Designing a minibinder against a CheY-like response regulator

This site asks a binder to cover exposed hydrophobic side chains while accommodating the charged groups beside them, including a tight cluster of acids. The target is a response regulator from the Terrabacteria group, with a CheY-like receiver domain and an HTH DNA-binding domain. All structures and binding outcomes here are computed, not measured.

Target sequence: MSERISILIAEDCLLVRDSVARALSTDPDVSVVGVAADYDSALEQVDRHRPTMLVTDVRMPPTSTDEGIRLAQWLRTAHPDVGVLVLSQYVEPRYASGLLEGGSAGRGYLLKERVSHFDELGEAVRQVAAGGTVLDPLVVETLLAQPRSAAVLNRLTPREREVLGELATGFSNRMIAQRLVLSQRAVEKHINAIFAKLDLTADDAVDRRVKAVLMFLDGGPG

Starting binder, 86 residues: MSEEEKIEIVEAMFFGQSRAFARLAREYRRGRSRQTPEEIIERFERGRRRIIEIARELGLSEEYIEELERDLRKQKEELEERLRRN

Predicted structure:
């Protein structure tokens, strides 16, 4: 008998929470051990249930900004063996970067529209529980379409570029490892390096936007 | 029609709307939409009202409909946030 994957769901939206639980219940190797509707409840239930992984929304009470990303970051120190799959309503590369900061192993980022595709959600759960990395193809596509991505792509090694290309097609770490004749650890290291480089570029763009706004406000109609 | 079947219909509409507006927001951010953010939000509101109307026609409980409205409001807030980010 396969080892069961125990899941805590952190989602304040009833329909999404119920749909995720229903989709996962069709997999005999997966068990939902709890649900949380806010940041503090999720922290408490991870401590209590010690799940294999957390499936979380990005935005939940109290701030409805990035609670799921903060949970993932907290778990790196508090419960490093707990995997995290983030479900996001929209493509937001900065959330993917925040999720993968510190390592991609056991981390996934999917769009909520994947919930209605039971096979895709279940496969993502299995990959993340096994220590793999899962990225929604639309997230990778959006990262590649960012302004000045060419400069970042030039800093990637040839191997990193190959791994990024495979990610863009939606392959899991295991499939990428097979296709490129690499170990899964090597794939994870390349993914980490790619996102570290992309994150630095995204941070610069955000800073420049903030500065531009501040300059506009200071130089307003005067 | 069973309660479960009614809920499946509403979930299909909820996620269908989610997918449609994710695509619309993406096209807007790429500069491929002639619609203003206000027009996109009004289209979302029409879809939200229709989903609620159908949930009531199916006879789902007011308790369920209150949760559905809360979930749709969260979708709207996320859409509004997405349309502000260029």
């Amino acid at each position: 008998m396969s080892e069961r994957i125990s899941i805590l769901i952190a989602e304040d939206c009833l329909l999404v929470r119920d749909s995720v639980a229903r989709a996962l219940s069709t997999d005999p190797d997966v068990s939902v051990v709890g649900v949380a509707a806010d940041y503090d409840s999720a922290l408490e239930q991870v401590d209590r249930h010690r799940p294999t992984m957390l499936v979380t929304d990005v935005r939940m009470p109290p701030t409805s900004t990035d609670e799921g990303i903060r949970l993932a970051q907290w778990l790196r120190t508090a419960h490093p063996d707990v995997g995290v799959l983030v479900l996001s309503q929209y493509v937001e590369p900065r959330y993917a970067s925040g999720l993968l900061e510190g390592g991609s192993a056991g981390r996934g980022y999917l769009l909520k529209e994947r919930v209605s595709h039971f096979d895709e959600l279940g496969e993502a759960v299995r990959q993340v529980a096994a220590g793999g990395t899962v990225l929604d193809p639309l997230v990778v596509e959006t990262l590649l379409a960012q302004p000045r991505s060419a400069a970042v792509l030039n800093r990637l090694t040839p191997r990193e570029r190959e791994v990024l290309g495979e990610l863009a097609t939606g392959f899991s770490n295991r499939m990428i490892a097979q296709r490129l004749v690499l170990s899964q650890r090597a794939v994870e290291k390349h993914i980490n390096a790619i996102f570290a480089k992309l994150d630095l570029t995204a941070d610069d763009a955000v800073d420049r936007r903030v500065k531009a706004v501040l300059m506009f406000l200071d130089g307003g109609p005067g | 029609m069973s309660e479960e079947e009614k809920i499946e219909i509403v979930e299909a509409m909820f996620f269908g709307q989610s997918r449609a507006f994710a695509r619309l927001a993406r096209e807007y951010r790429r500069g491929r939409s002639r619609q203003t953010p206000e027009e996109i939000i009004e289209r979302f509101e029409r879809g939200r009202r229709r989903i609620i109307e159908i949930a009531r026609e199916l006879g789902l409980s007011e308790e369920y409909i209150e949760e559905l409205e809360r979930d749709l409001r969260k979708q709207k807030e996320e859409l509004e946030e997405r349309l502000r980010r260029n």

The binder's helix 1 runs past target L15, R22 and E113. Its helix 3 reaches from target L14, across the acidic cluster of E11, D12 and D57, to Y90. Each candidate is made from and compared with the reference, the best design so far, initially the starting binder. Replacements always refer to binder residues.

1. The E11→D + E77→W candidate is a weaker predicted binder than the reference. Binder E11 originally touches target L15 and pairs with target R22, while position 77 has no lasting contact. The candidate cannot be placed reliably on the target, so contacts offer no explanation. It is dropped.

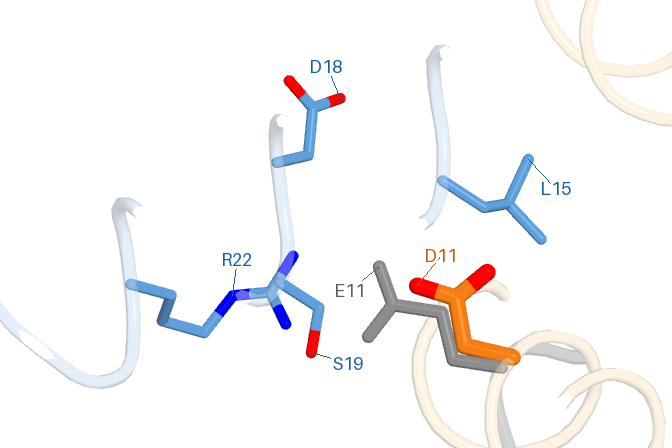
E11→D, overlaid on the earlier pose near target L15 and R22, with the old side chain gray, the new one orange and target residues blue. Dashes in these pictures mark polar contacts in a single prediction; a bond that most other predictions lack is treated as absent in the text.

2. With E11→R + S18→L, the modelled hold tightens. Position 11 trades its contacts with target L15 and R22 for a hydrogen bond to S19, despite R22's like charge nearby. Position 18 gives up a hydrogen bond to target Q89 and lies against K112 and E113. Leucine may suit the hydrocarbon stems of those charged residues, but neither replacement is isolated. Both enter the reference.

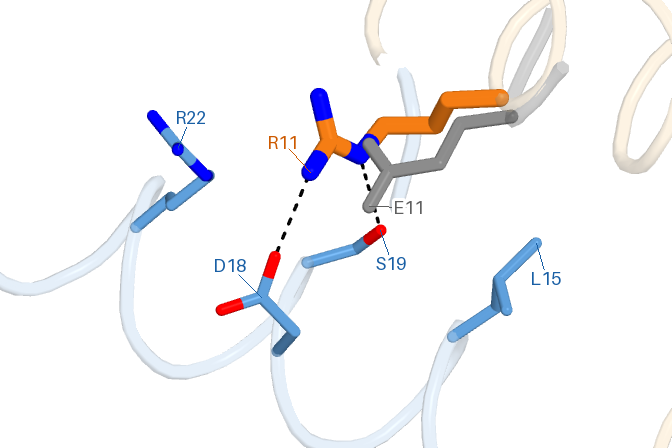
E11→R beside target L15, D18, S19 and R22.

3. Predicted affinity is maintained with R30→K + E81→Q. Lysine preserves the salt bridge to target E141, and glutamine turns a salt bridge with target R59 into a hydrogen bond. Keeping the same partners probably explains the tolerance. The reference stands.

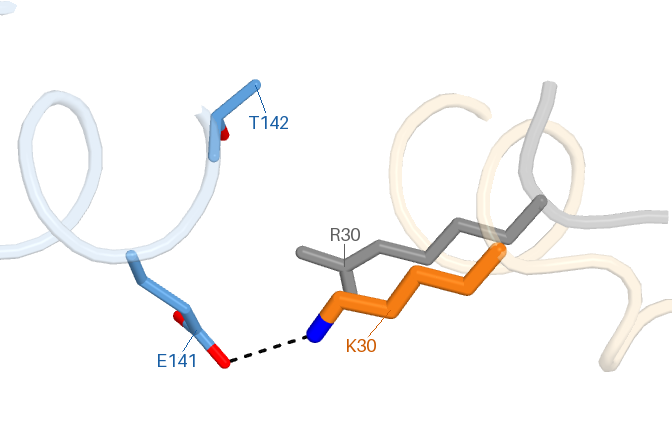
R30→K beside target E141 and T142.

4. Set against the reference, A22→Y + D71→M is expected to bind more weakly. Tyrosine reaches target Y90, L111 and L138, where alanine only grazed the surface. Methionine rests on target C13, L14 and L15 but loses aspartate's hydrogen bonds to the L14 and L15 backbone. That loss may outweigh the added packing, though the tyrosine could also be responsible. Neither is kept.

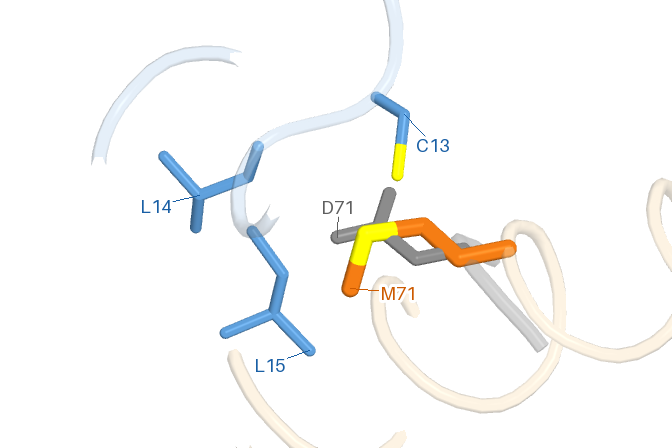
D71→M beside target C13, L14 and L15.

5. The replacements F15→V + R82→G loosen the predicted hold. Phenylalanine spans target V16, S19, V115 and S116, whereas valine reaches only V115. Glycine hardly meets target Y90 and forfeits arginine's bonds to the V91 backbone and E92. Either truncation could explain the decline, and both are dropped.

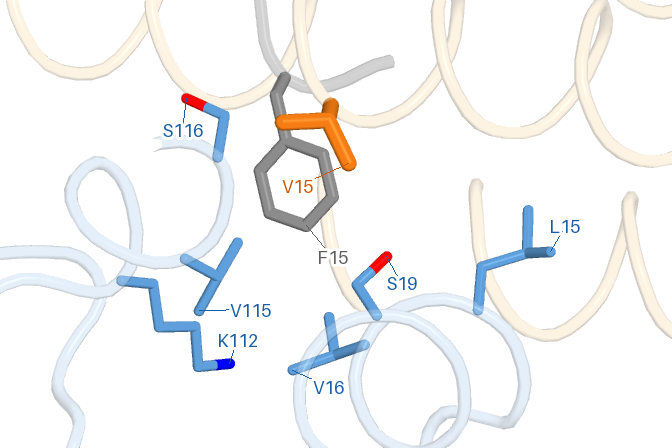
F15→V among target V16, S19, V115 and S116.

6. The R82→Q candidate's computed affinity is about unchanged. Glutamine still lies against target Y90 and hydrogen-bonds to E92, although the salt bridge and the bond to target V91 are gone. A positive charge therefore seems unnecessary here. The reference keeps arginine.

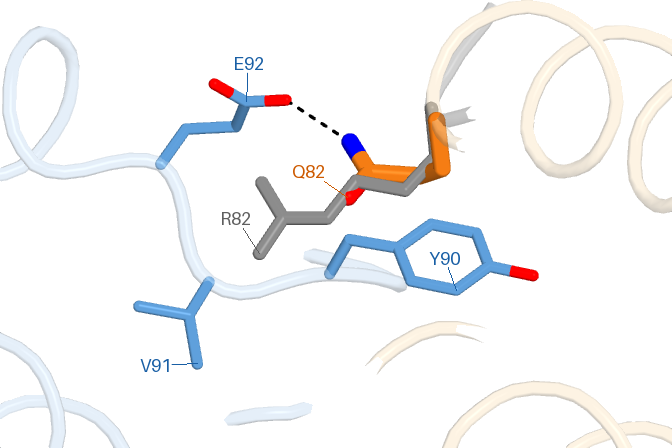
R82→Q beside target Y90, V91 and E92.

7. The R11→V + K74→E candidate is predicted to bind about as well as the reference. Valine touches target L15 instead of bonding to S19. Position 74 loses its salt bridges to target E11, D12 and D57 and puts a negative charge near D12. A new salt bridge from binder R70 to target D12 may compensate, but the contacts do not fully explain this tolerance. Neither replacement is adopted.

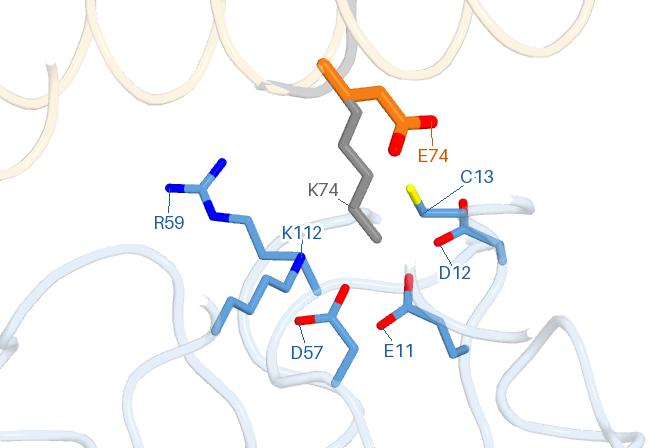
K74→E near target E11, D12, D57 and K112.

8. With L68→V, the computed hold is tighter. Both side chains contact target L15, and binder Y64 now meets target L14. The smaller residue may let the helix settle better, but that Y64 contact also appears in candidates 6 and 7 without a net gain, so the mechanism is uncertain. V68 joins the reference.

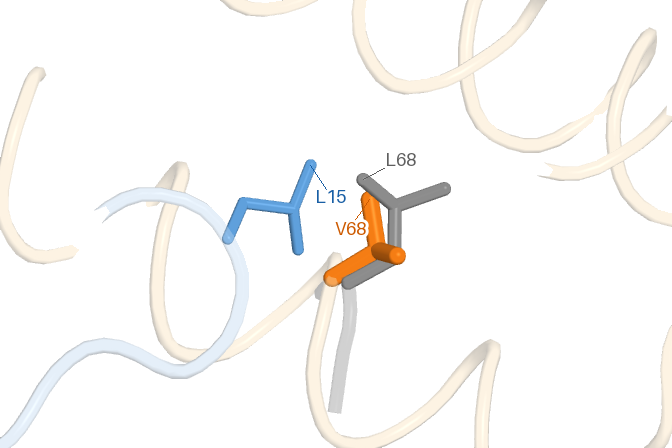
L68→V beside target L15.

9. For R11→E + D71→E, predicted affinity falls sharply. In the reference, binder R11 bonds to target D18 and S19, and binder D71 to the backbone of target L14 and L15. No dependable pose emerges for the candidate. Charge reversal at 11 and excess length at 71 are both possible causes. The reference stays.

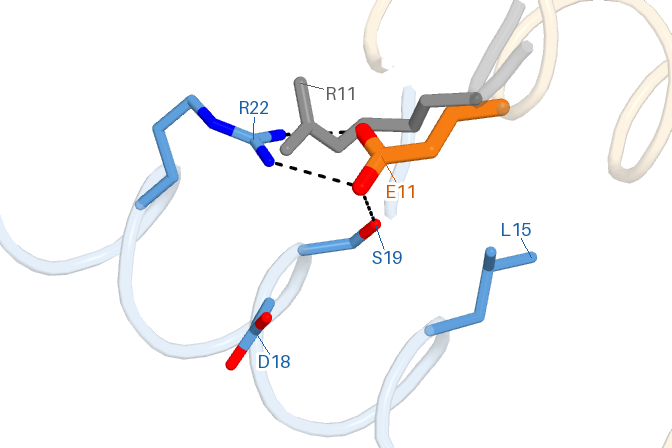
R11→E beside target D18, S19 and R22.

10. The R85→F candidate is modelled as roughly equivalent to the reference. Arginine pairs with target E92 but also sits near the positive R94, while phenylalanine finds no lasting partner. Losing an attraction and a repulsion together may cost little. The replacement is not kept.

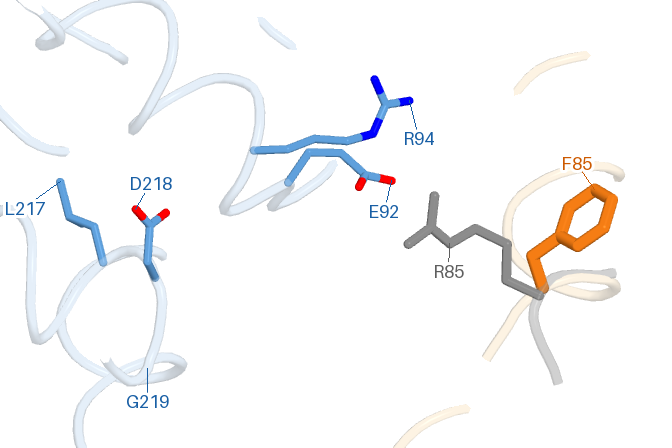
R85→F near target E92 and R94.

11. E4→W leaves the predicted hold neither tighter nor looser. Tryptophan lies against target R22 in place of glutamate's salt bridge, and binder E8 now pairs with that arginine, perhaps making up the difference. The reference retains E4.

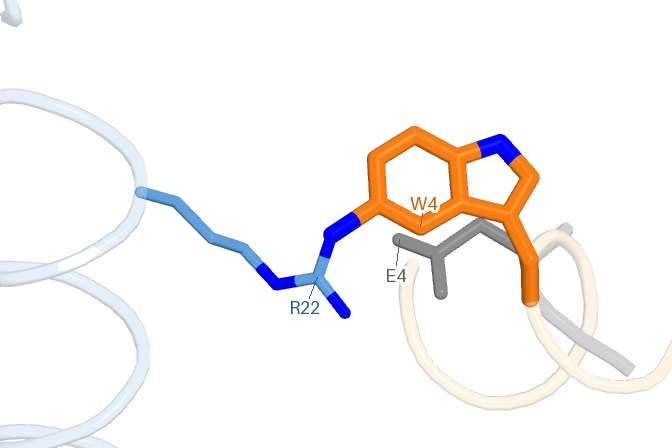
E4→W beside target R22.

12. The R11→D + R19→Y candidate's expected affinity drops steeply. Aspartate pairs with target R22 but gives up the bonds to D18 and S19. Tyrosine keeps arginine's partners, target E113 and S116. Nearby, binder F15 loses target V115 and S116 while gaining L15, and binder L18 loses target K112. This suggests that helix 1 sits less well, through either replacement. Both are dropped.

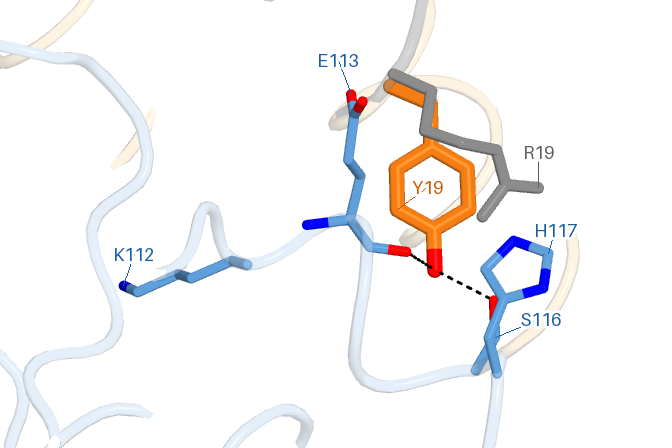
R19→Y near target K112, E113, S116 and H117.

13. Compared with the reference, A12→E + F14→Y is a stronger predicted binder. Position 12 has no persistent target contact before or after, and tyrosine covers target L15 and V16 as phenylalanine does. Binder E8 gains a salt bridge to target R22, but it does so in candidates 10 and 11 too, so the contacts leave the gain unexplained. Both replacements carry forward.

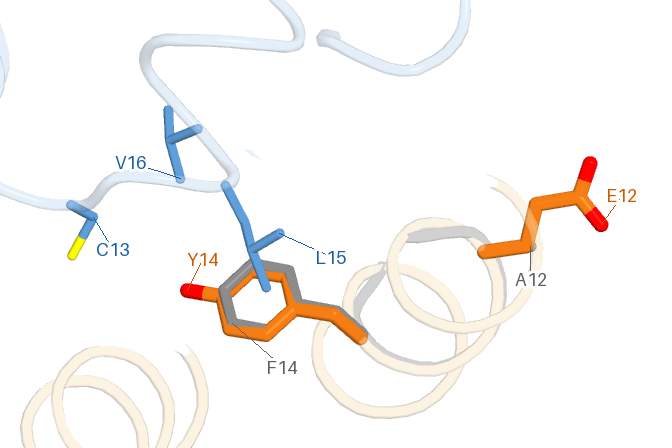
F14→Y and A12→E, with target C13, L15 and V16.

14. With I7→Q + E78→L, the modelled hold tightens. Neither residue at 7 engages the target consistently. Leucine keeps the packing against target R59, Q89 and Y90 while shedding glutamate's salt bridges to R59 and K112, and binder R26 gains contact with target L138. A nonpolar residue may be cheaper to bury at 78, although its effect is not separated from that of Q7. Both enter the reference.

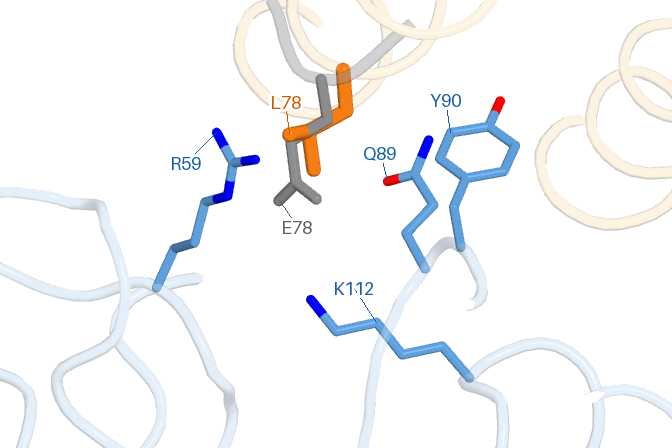
E78→L among target R59, Q89, Y90 and K112.

15. Predicted affinity decreases greatly with D71→Q + L79→M. Glutamine still touches target C13 but loses the hydrogen bonds to the L14 and L15 backbone, and binder K74 loses its bond to the backbone of target R59. Position 79 only skims target Q89 and Y90 either way, making 71 the likelier cause. Neither replacement is kept.

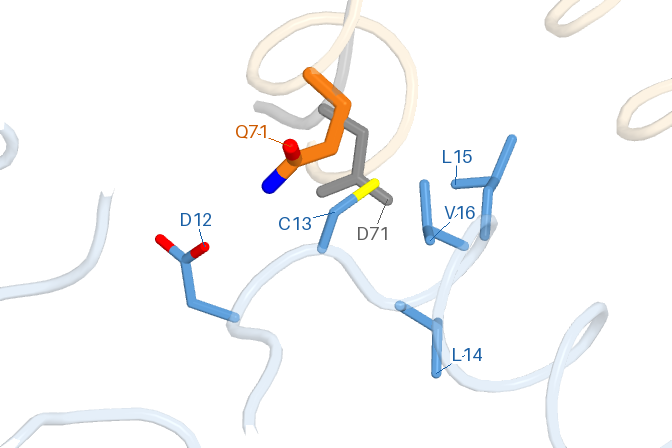
D71→Q beside target C13, L14 and L15.

The best design overall is candidate 14, which carries I7→Q + E11→R + A12→E + F14→Y + S18→L + L68→V + E78→L. It is predicted to bind far better than the starting binder, and its interface is modelled with confidence.

Final sequence: MSEEEKQEIVREMYFGQLRAFARLAREYRRGRSRQTPEEIIERFERGRRRIIEIARELGLSEEYIEEVERDLRKQKELLEERLRRN

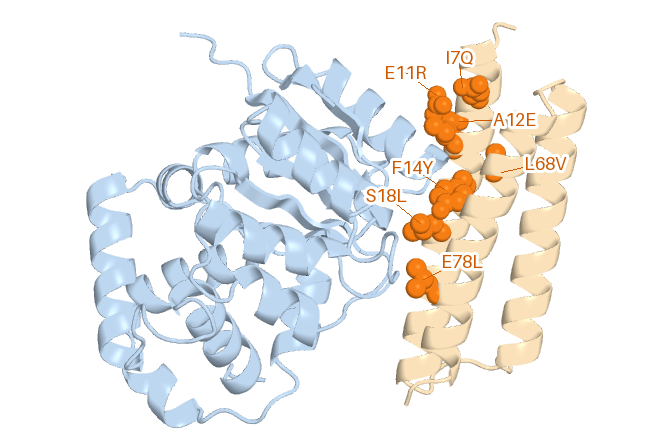
The final complex, with the target pale blue, the binder pale orange and side chains that differ from the start as orange spheres.

The predictions favor hydrophobic cover around a precisely placed polar anchor. On the binder, that means aromatics at 14 and 15 over target L15, V16 and V115, leucine at 18 against target K112 and E113, and leucine at 78 against target R59, Q89 and Y90. Valine at 68, on target L15, is the only improvement shown in isolation. The apparent anchor is binder D71, whose short carboxylate side chain bonds to the backbone of target L14 and L15.

Around this core, the predictions favor arginine at binder position 11, accept either arginine or lysine at 30 opposite target E141, and accept arginine or glutamine at 82 beside target Y90 and E92. Several individual salt bridges appear dispensable. The changes to avoid are replacing D71, introducing an acid at 11, and shrinking 15 and 82 together, although each warning rests on paired replacements.